# Fitting an antibody to an aromatic patch on a polyketide cyclase

A tryptophan in a surface loop marked this site on a bacterial polyketide cyclase. Nearby lay several phenylalanines and loops bearing both positive and negative charges. The binder was an antibody Fv.

Target sequence: MTITTEKSKEIVLAFYERYNARDVEGAVSYLGETYMQHNPWVTDGPEGFRRFVTFLRDNFPDGRNEVKRVIAEHDIVCLHVHSRRVPGETGRAIMDVFRVDERGKIVEHWDVIQAIPDNIYPPVNDNGYF

Starting design: VH: DVQLQESGPSLVKPSQTLSLTCSVTGDTSILSVWSWIRKFPGNRLEYMGYVIFEVETFYNPSLKSRISITRDTSKNQYYLDLNSVTTEDTATYYCANYTGKYWGQGTLVTVSA VL: DIVLTQSPATLSVTPGNSVSLSCRASQSIENLLHWYQQKSHESPRLLIKYASTRLSGIPSRFRGRGRGTRFRLSINSVETEDFGMYFCQQGYTSNKTFGGGTKLEIK

Predicted complex (target, then binder):
């Protein structure tokens, strides 16, 4: 009983737009009651996510999450994201992974986060992180 | 209503570590990022850095090798450690929330032999 | 680092007159410029966020404007409680920086 790849992708991208806009209730509306969170700093369920997005809205309202690539297979969607908490920082490279259930609710989230160094290493190539 | 109070020594010798505590009381549900700022003689303000949760920090590059900002959520306390101080570190030290709405009263720390 | 240059360094005014304080950024910071007031022996007080948005409880005689690199704080009909230091601060980068301040003093 697996949602289609295209439907999963559509749902996660719509959710991410709300999240990017710091539209707390709009983003929360995409989540299932069993939203399982694998980021150790955010508690399970829609309420844990609500608190996290509220924190971002209140402290970093000018943050920008730019989706660079989308990879999806059935009920799993992975977003490759350039994340900045303030417009002028170098930011972080994030892989945000979501699972969507057959009702079209987002029920599970993982992330992998890599800081982008400002000025300490010259890189050995010119390609950047994206 | 949120209140912040700095505590720690008012006199520190050169080459030692300056250690300060910020104690937070009141409704902390709206505050999750804590900052340290200092004011030098002559009214210059310098943003020192912040901590988010227990692990994510930002430090002013001019202080990066010497500064540590940490928190103990169980005590609702936030800490500043500044290593290897000199007389140029003499300043009034403030804790504040990230957006700058709430500030402590400040504590003058003098670095002198 | 983004340098904020405030001018004038000192501004003398008779209560009732209006003043304007300048803050210039070394690069565009959009509208992420905030204004603080600090009176003697007090902590800084946030007055204006995002160039023009007054915090709750800040009198309407305080008005901020600007975007990009040039910002101004206006005080219409200065009152005796307004004397003190005024600082601009940018939130465009994680390394927040303050201007050098303008001292507003009685003429």
């Amino acid at each position: 009983m697996t949602i289609t790849t295209e439907k999963s992708k559509e749902i996660v991208l719509a959710f991410y737009e709300r999240y990017n806009a710091r539209d707390v209730e709009g983003a929360v509306s995409y989540l299932g009651e069993t939203y399982m969170q694998h980021n150790p700093w955010v508690t399970d369920g829609p309420e844990g996510f609500r608190r996290f997005v509220t924190f971002l809205r209140d402290n970093f309202p000018d943050g920008r999450n730019e989706v660079k690539r989308v990879i999806a297979e059935h009920d799993i969607v992975c977003l490759h994201v350039h994340s900045r908490r303030v417009p002028g920082e170098t930011g972080r490279a994030i892989m945000d992974v979501f699972r969507v259930d057959e009702r079209g609710k987002i029920v599970e989230h993982w992330d992998v986060i890599q800081a982008i160094p400002d000025n300490i290493y010259p890189p050995v190539n010119d390609n950047g992180y994206f | 209503d949120v209140q912040l109070q700095e505590s720690g020594p008012s006199l520190v010798k050169p080459s030692q570590t300056l250690s300060l505590t910020c104690s937070v009381t009141g409704d902390t549900s709206i505050l999750s990022v804590w900052s340290w700022i200092r004011k030098f003689p002559g009214n210059r303000l310098e943003y020192m850095g912040y901590v988010i949760f227990e692990v994510e920090t930002f430090y002013n590059p001019s202080l990066k090798s010497r500064i540590s900002i940490t928190r103990d959520t169980s005590k609702n306390q936030y800490y500043l450690d500044l290593n290897s101080v000199t007389t140029e570190d003499t300043a009034t030290y403030y804790c504040a929330n990230y957006t700058g709405k709430y500030w402590g009263q400040g504590t003058l720390v003098t670095v002198s032999a | 680092d983004i340098v904020l240059t405030q001018s004038p360094a000192t501004l003398s005014v008779t209560p009732g007159n209006s003043v304007s304080l300048s803050c210039r950024a070394s690069q565009s910071i959009e509208n992420l410029l905030h204004w603080y007031q600090q009176k003697s022996h007090e902590s800084p007080r946030l007055l204006i966020k995002y160039a023009s948005t007054r915090l709750s409880g800040i009198p309407s005689r305080f008005r901020g404007r600007g975007r990009g690199t040039r910002f101004r704080l206006s005080i219409n009909s200065v009152e005796t409680e307004d004397f003190g230091m005024y600082f601009c601060q940018q939130g465009y980068t994680s390394n927040k920086t303050f201007g050098g301040g303008t001292k507003l003093e009685i003429k």

Every structure and binding change described here was a computational prediction, not an observation. H: and L: mark the antibody's heavy and light chains, each numbered sequentially, and residues without a prefix belong to the target. Each round modified the best design so far, and only improvements were carried forward.

## The Pro87 loop and the aromatic patch

Round 1 made the changes L:Gly91→Asp + L:Tyr92→Asp + L:Thr93→Val. L:Gly91 had grazed Val86, L:Tyr92 had packed against Pro87 and Gly88 with a backbone hydrogen bond to the latter, and L:Thr93 had rested on Gly88. With these changes applied, binding was predicted to weaken greatly. No reliable complex emerged, perhaps because aspartates are poor partners for this nonpolar stretch.

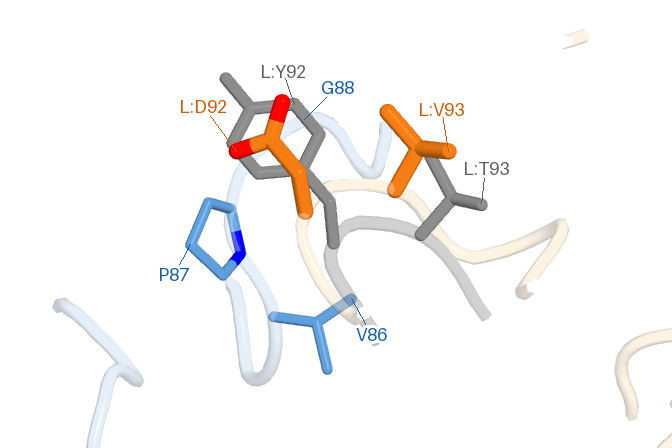
L:Tyr92→Asp and L:Thr93→Val beside Val86, Pro87 and Gly88, with old side chains gray, new ones orange and target residues blue. Throughout, dashed lines are the polar contacts of just the one model drawn; the text follows the consensus of the predictions, so the two can differ.

Round 2 tried H:Ser32→Gly + H:Tyr98→Asp + L:Tyr92→Lys. H:Ser32 had brushed Phe55 and Asn59, H:Tyr98 had lain against Asn59 and Phe60, and L:Tyr92 against Pro87 and Gly88. The predicted effect was severely detrimental. The replacements hardly reached the target, and light-chain links to Asp62 and Arg64 vanished. Despite fresh contacts at Trp41 and Arg85, losing both rings probably cost too much packing.

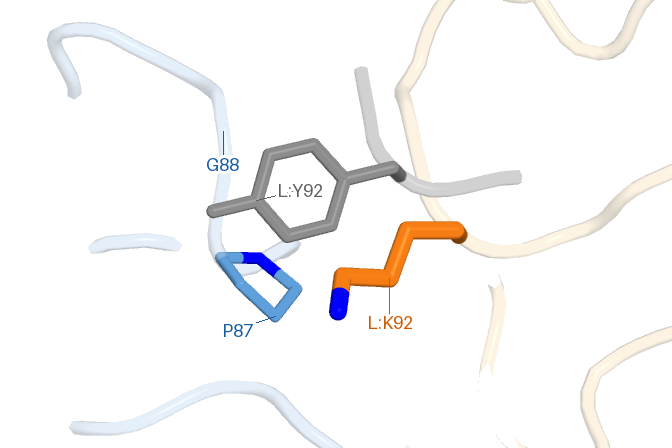
L:Tyr92→Lys beside Pro87 and Gly88.

Round 3 introduced H:Phe53→Val + L:Lys96→Arg. H:Phe53 had leaned on Phe55, while L:Lys96 had no lasting contact. Once these were introduced, the modelled interaction strengthened, and both were kept. H:Val53 met Trp41, H:Leu31 gained Phe52, and L:Arg96 stayed clear of the target. The smaller valine may have let the heavy chain settle differently, though neither change was tested alone.

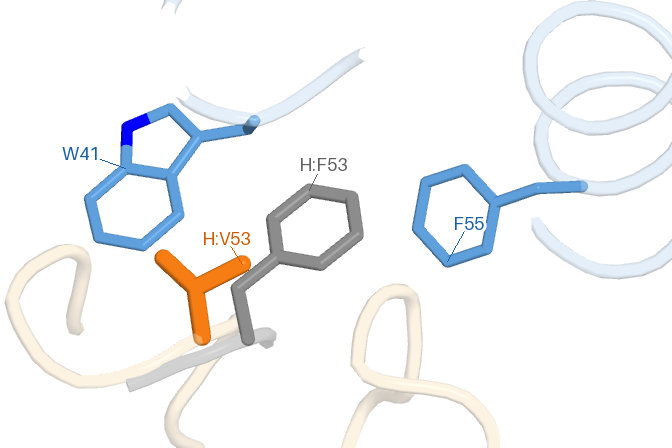
H:Phe53→Val near Trp41 and Phe55.

Round 4 combined H:Glu54→Trp + H:Val55→Phe + L:Ser94→Arg. H:Glu54 had lacked a steady partner, H:Val55 had touched Trp41, and L:Ser94 had hydrogen-bonded to Glu89. The set likely left complex formation about the same, and was dropped. H:Trp54 packed against Trp41, Phe52 and Phe55, H:Phe55 against Trp41, and L:Arg94 formed salt bridges with Glu89 and Asp118. H:Val53 lost Trp41, but the contacts did not clearly explain the lack of gain.

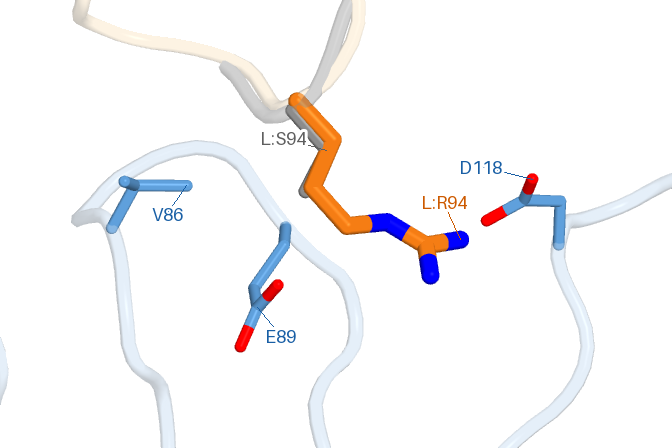
L:Ser94→Arg near Val86, Glu89 and Asp118.

## Around Asn59 and Phe60

Round 5 tested H:Ile52→Ser + H:Val53→Ile + H:Glu56→Tyr + H:Tyr98→Asp. The old residues had engaged, respectively, Phe60, Trp41, Arg85 and Arg92 through salt bridges, and Asn59 and Phe60. This binder was expected to bind far less avidly than the best design so far. It docked elsewhere, with H:Asp98 against Arg18 and Tyr30. Removing hydrophobic packing and charge pairing together probably left too little to hold the original site.

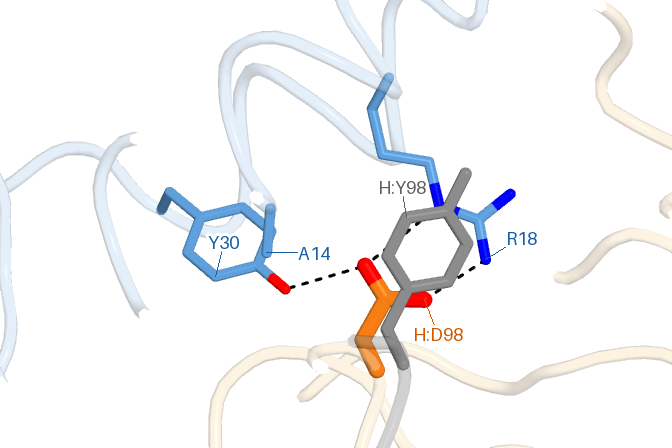
H:Tyr98→Asp near Ala14, Arg18 and Tyr30, with the old binder overlaid on the new pose.

Round 6 made H:Tyr98→Phe + L:Gly91→Ile, where the tyrosine had covered Asn59 and Phe60 and the glycine had skimmed Val86. The model indicated impaired binding. H:Phe98 kept both partners and L:Ile91 made only glancing contacts, while H:Leu31 lost Phe52 and H:Val53 lost Trp41. The missing hydroxyl or the added bulk may have shifted the fit.

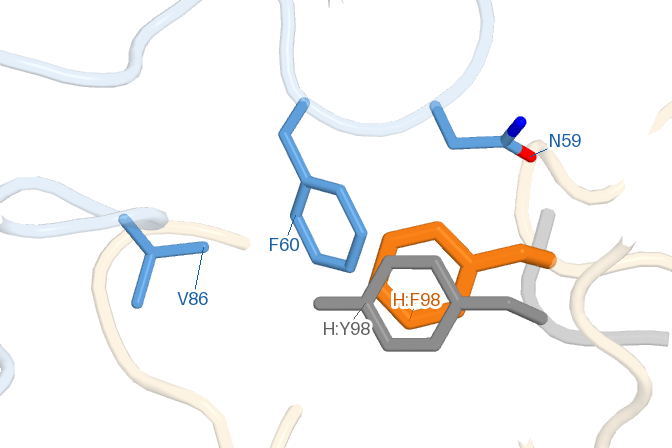
H:Tyr98→Phe beside Asn59, Phe60 and Val86.

Round 7 applied H:Ser32→Asn + L:Glu30→Met + L:Tyr92→Arg + L:Ser94→Gly. These positions had supplied a faint touch on Phe55, a salt bridge to Arg64, packing on Pro87 and Gly88, and a hydrogen bond to Glu89. Contact with the target was expected to weaken sharply. No dependable pose was found, plausibly because much of the light chain's grip went at once.

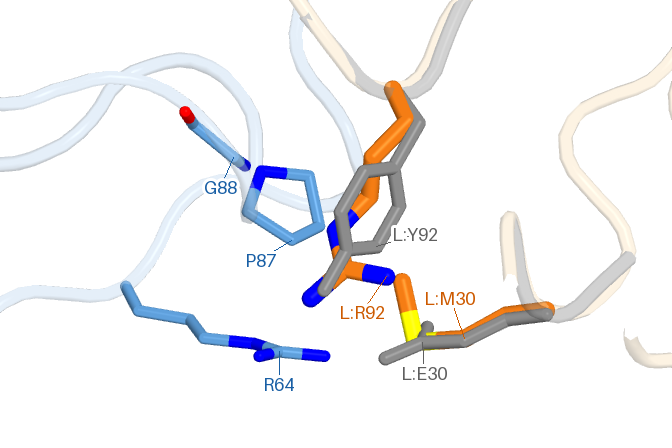
L:Tyr92→Arg and L:Glu30→Met near Arg64, Pro87 and Gly88, superimposed on the earlier design's pose.

Round 8 brought H:Val33→Glu + H:Val53→Leu + H:Tyr98→Trp + L:Ser94→Leu. H:Val33 had sat against Phe55 and Phe60, H:Val53 against Trp41, and H:Tyr98 against Asn59 and Phe60, while L:Ser94 had bonded to Glu89. The computed effect was strongly detrimental, and the model could not place the antibody confidently. Burying a carboxylate against phenylalanines was one plausible cause.

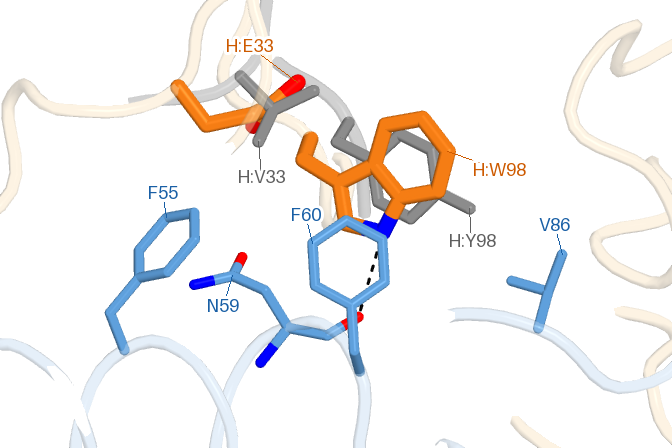
H:Tyr98→Trp and H:Val33→Glu near Phe55, Asn59, Phe60 and Val86.

## The Phe52 helix and Asp62

Round 9 tried H:Leu31→Gln + H:Ser32→Asn + L:Leu32→Phe + L:Gly91→Leu. H:Leu31 had nestled against Phe52 and Phe55, and L:Leu32 against Asp62 and Pro87. H:Ser32 and L:Gly91 had only grazed Phe55 and Val86, respectively. The modelled interaction weakened greatly. L:Phe32 kept its partners and H:Asn32 reached Phe55, but H:Gln31 left the phenylalanines and H:Val53 lost Trp41. A polar amide probably suited that greasy surface poorly.

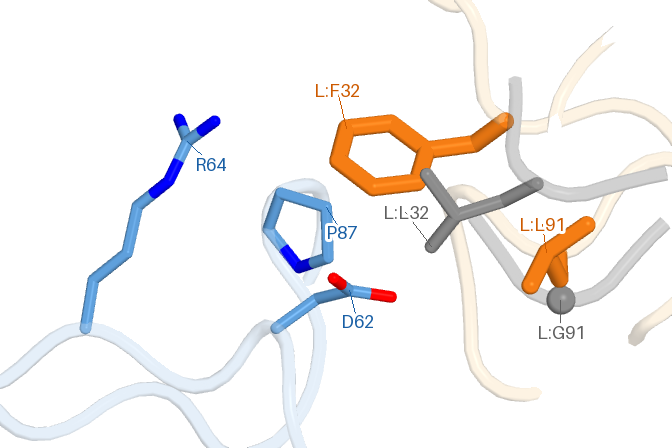
L:Leu32→Phe and L:Gly91→Leu near Asp62, Arg64 and Pro87.

Round 10 paired H:Leu31→Gly + L:Tyr50→Ile. The leucine had contacted Phe52 and Phe55, and the tyrosine had both packed against and hydrogen-bonded to Asp62. The pair likely disfavored complex formation heavily, leaving no trustworthy pose. Glycine offered the phenylalanines no side chain, though its share of the loss was uncertain.

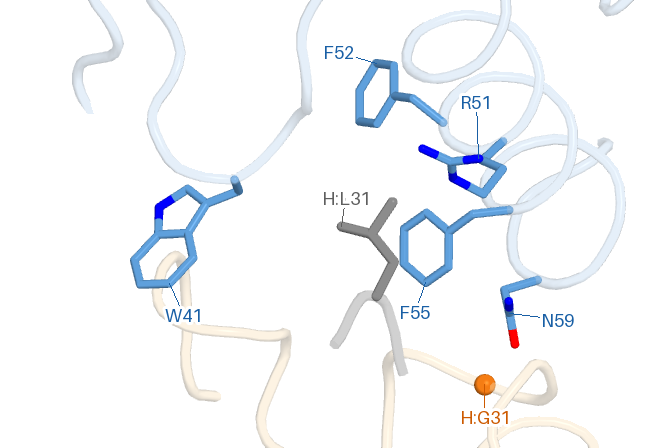
H:Leu31→Gly near Trp41, Phe52 and Phe55, superimposed on the earlier design's pose.

Round 11 introduced H:Ser32→Tyr + L:Tyr50→Arg + L:Thr93→Glu, at positions that had brushed Phe55, bonded to Asp62 and rested on Gly88. This binder was predicted to bind much less avidly than the best design so far. L:Arg50 formed no salt bridge with Asp62, and L:Glu93 stayed on Gly88. H:Tyr32 reached Phe55, possibly displacing H:Leu31, which lost both phenylalanines.

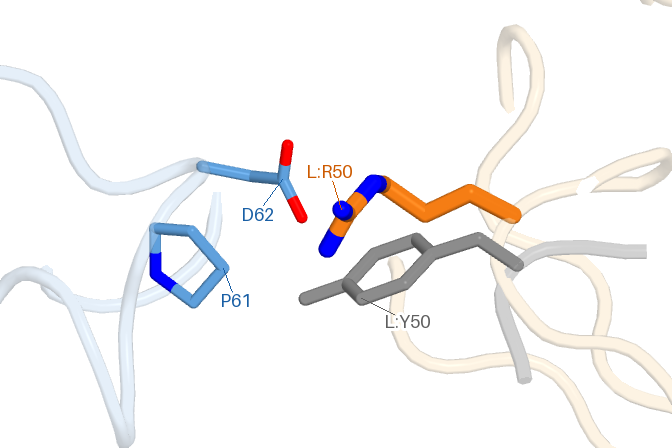
L:Tyr50→Arg beside Pro61 and Asp62.

Round 12 tested H:Tyr98→Trp + L:Glu30→Gly + L:Tyr50→Trp + L:Thr93→Val. The former partners were, in order, Asn59 and Phe60, Arg64, Asp62, and Gly88. The model returned severely impaired binding and no convincing complex. Larger rings may have crowded the interface just as the Arg64 salt bridge was removed.

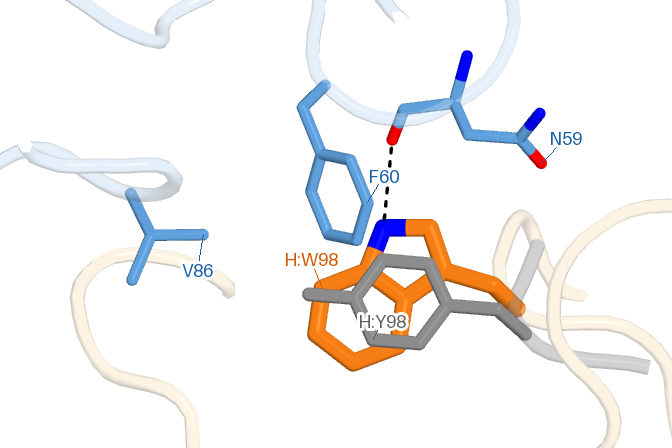
H:Tyr98→Trp near Asn59, Phe60 and Val86.

Round 13 combined H:Leu31→Tyr + L:Gly91→Ile + L:Tyr92→Ala. H:Leu31 had touched Phe52 and Phe55, L:Gly91 had skimmed Val86, and L:Tyr92 had covered Pro87 and Gly88. With these applied, contact was expected to weaken drastically, and the pose became uncertain. Alanine presumably could not replace a ring lying against proline.

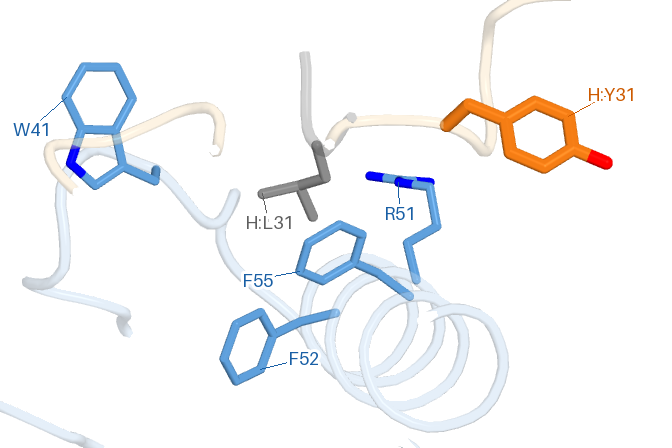
H:Leu31→Tyr near Trp41, Phe52 and Phe55, superimposed on the earlier design's pose.

## Arg64 and the surroundings of Trp41

Round 14 made H:Ile30→Val + L:Glu30→Ser + L:Leu32→Asn. H:Ile30 had grazed Trp41, L:Glu30 had paired with Arg64, and L:Leu32 had packed against Asp62 and Pro87. The predicted effect was detrimental. None of the replacements held a steady contact, and L:Tyr50 released Asp62, although H:Leu31 gained Arg51. The small polar side chains apparently let this edge loosen.

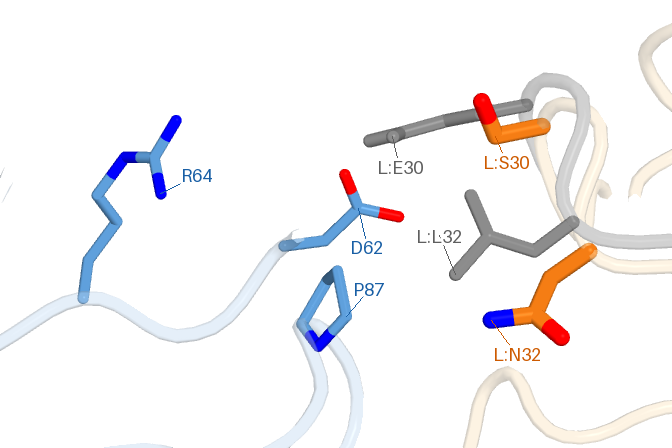
L:Leu32→Asn and L:Glu30→Ser near Asp62, Arg64 and Pro87.

Round 15 applied H:Leu31→Tyr + H:Glu56→Trp + L:Tyr50→Phe + L:Tyr92→Leu. The old residues had engaged, in order, Phe52 and Phe55, Arg85 and Arg92, Asp62, and Pro87 and Gly88. The computed interaction weakened greatly, with no credible pose. The added rings may have fitted poorly, and tryptophan could not replace the glutamate's salt bridges.

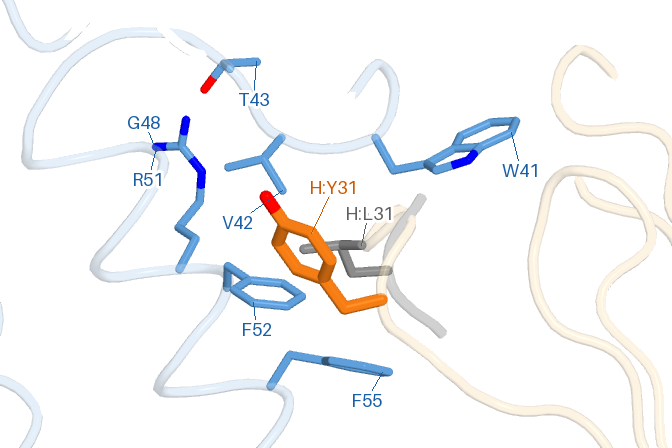
H:Leu31→Tyr near Trp41, Arg51, Phe52 and Phe55, superimposed on the earlier design's pose.

Round 16 tried H:Val53→Phe + H:Glu54→Trp + L:Tyr50→Val. H:Val53 had touched Trp41, H:Glu54 had no stable partner, and L:Tyr50 had bonded to Asp62. The set likely favored complex formation, and was carried forward. The restored H:Phe53 returned to Phe55, and H:Trp54 lay against Trp41, Phe52, Phe55 and Arg85. L:Val50 lost touch with the target, and H:Leu31 left Phe52. Aromatic packing probably outweighed those losses, but round 4 suggested that the tryptophan's value depended on the accompanying changes.

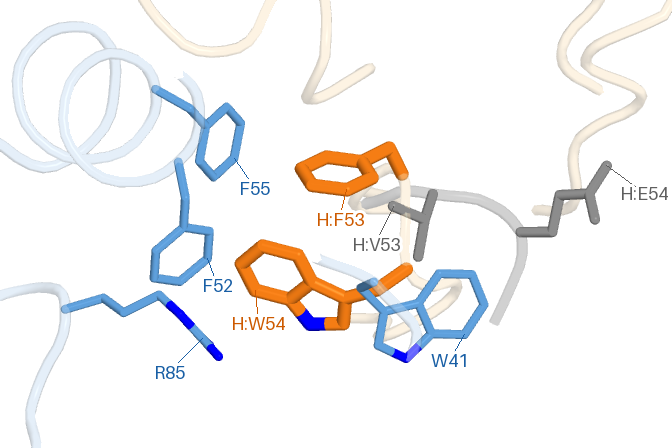
H:Glu54→Trp and H:Val53→Phe near Trp41, Phe52, Phe55 and Arg85, with the old binder overlaid on the new pose.

Round 17 introduced H:Leu31→Met + H:Val55→Phe + L:Thr53→Glu + L:Ser94→Arg. By then H:Leu31, like L:Thr53, had no steady contact, while H:Val55 touched Trp41 and L:Ser94 only brushed Val86 and Glu89. This binder was predicted to bind more avidly than the best design so far, and replaced it. H:Met31 reached Arg51, Phe52 and Phe55, H:Phe55 lay on Trp41, and L:Arg94 bridged Glu89 and Asp118. L:Glu53 stayed unengaged, and H:Glu56 lost Arg92. Flexible hydrophobic packing and complementary charge may both have helped.

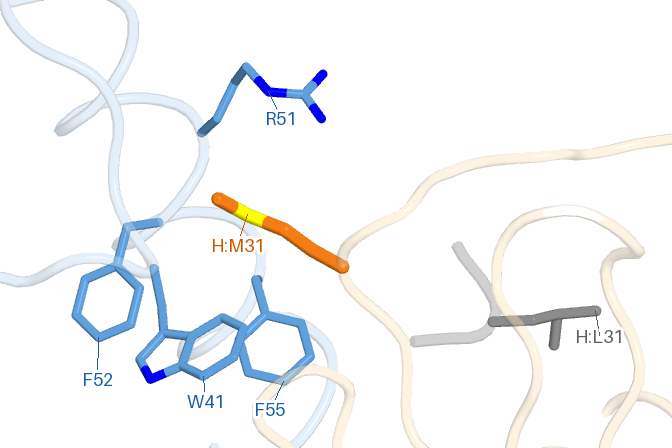
H:Leu31→Met near Trp41, Arg51, Phe52 and Phe55, with the old binder overlaid on the new pose.

## What the site asked of a binder

The round 17 design was the best overall, with a confidently modelled interface and far better predicted binding than the start.

Final design: VH: DVQLQESGPSLVKPSQTLSLTCSVTGDTSIMSVWSWIRKFPGNRLEYMGYVIFWFETFYNPSLKSRISITRDTSKNQYYLDLNSVTTEDTATYYCANYTGKYWGQGTLVTVSA VL: DIVLTQSPATLSVTPGNSVSLSCRASQSIENLLHWYQQKSHESPRLLIKVASERLSGIPSRFRGRGRGTRFRLSINSVETEDFGMYFCQQGYTRNRTFGGGTKLEIK

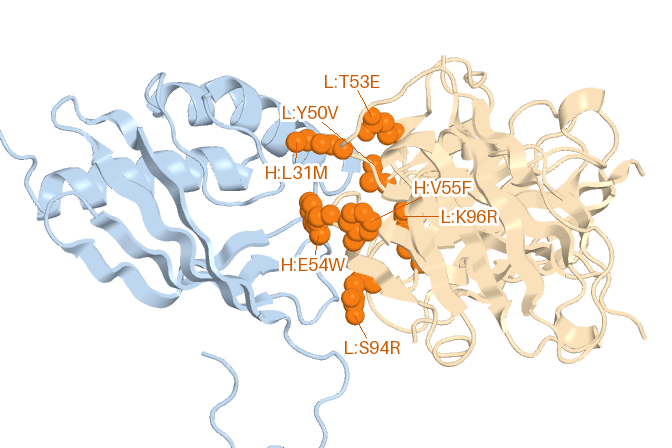
The final complex, with the target pale blue, the binder pale orange and side chains that differ from the start as orange spheres.

The predictions favored hydrophobic cover for Trp41, Phe52, Phe55 and Phe60: flexible H:Met31, aliphatic H:Val33 and H:Ile52, and aromatic H:Phe53, H:Trp54 and H:Phe55. They also favored keeping H:Tyr98 against Asn59 and Phe60, and L:Tyr92 and L:Leu32 against Pro87. Around this packing, the preferred design matched charges, with L:Glu30 facing Arg64, H:Glu56 facing Arg85, and L:Arg94 facing Glu89 and Asp118. The hydrogen bond to Asp62 appeared dispensable in the right combination.

The predictions disfavored every design that replaced H:Tyr98, L:Tyr92 or L:Glu30, enlarged L:Gly91, or put glycine, glutamine or tyrosine at H:31. Because changes always came in groups, these were patterns rather than verdicts on single residues.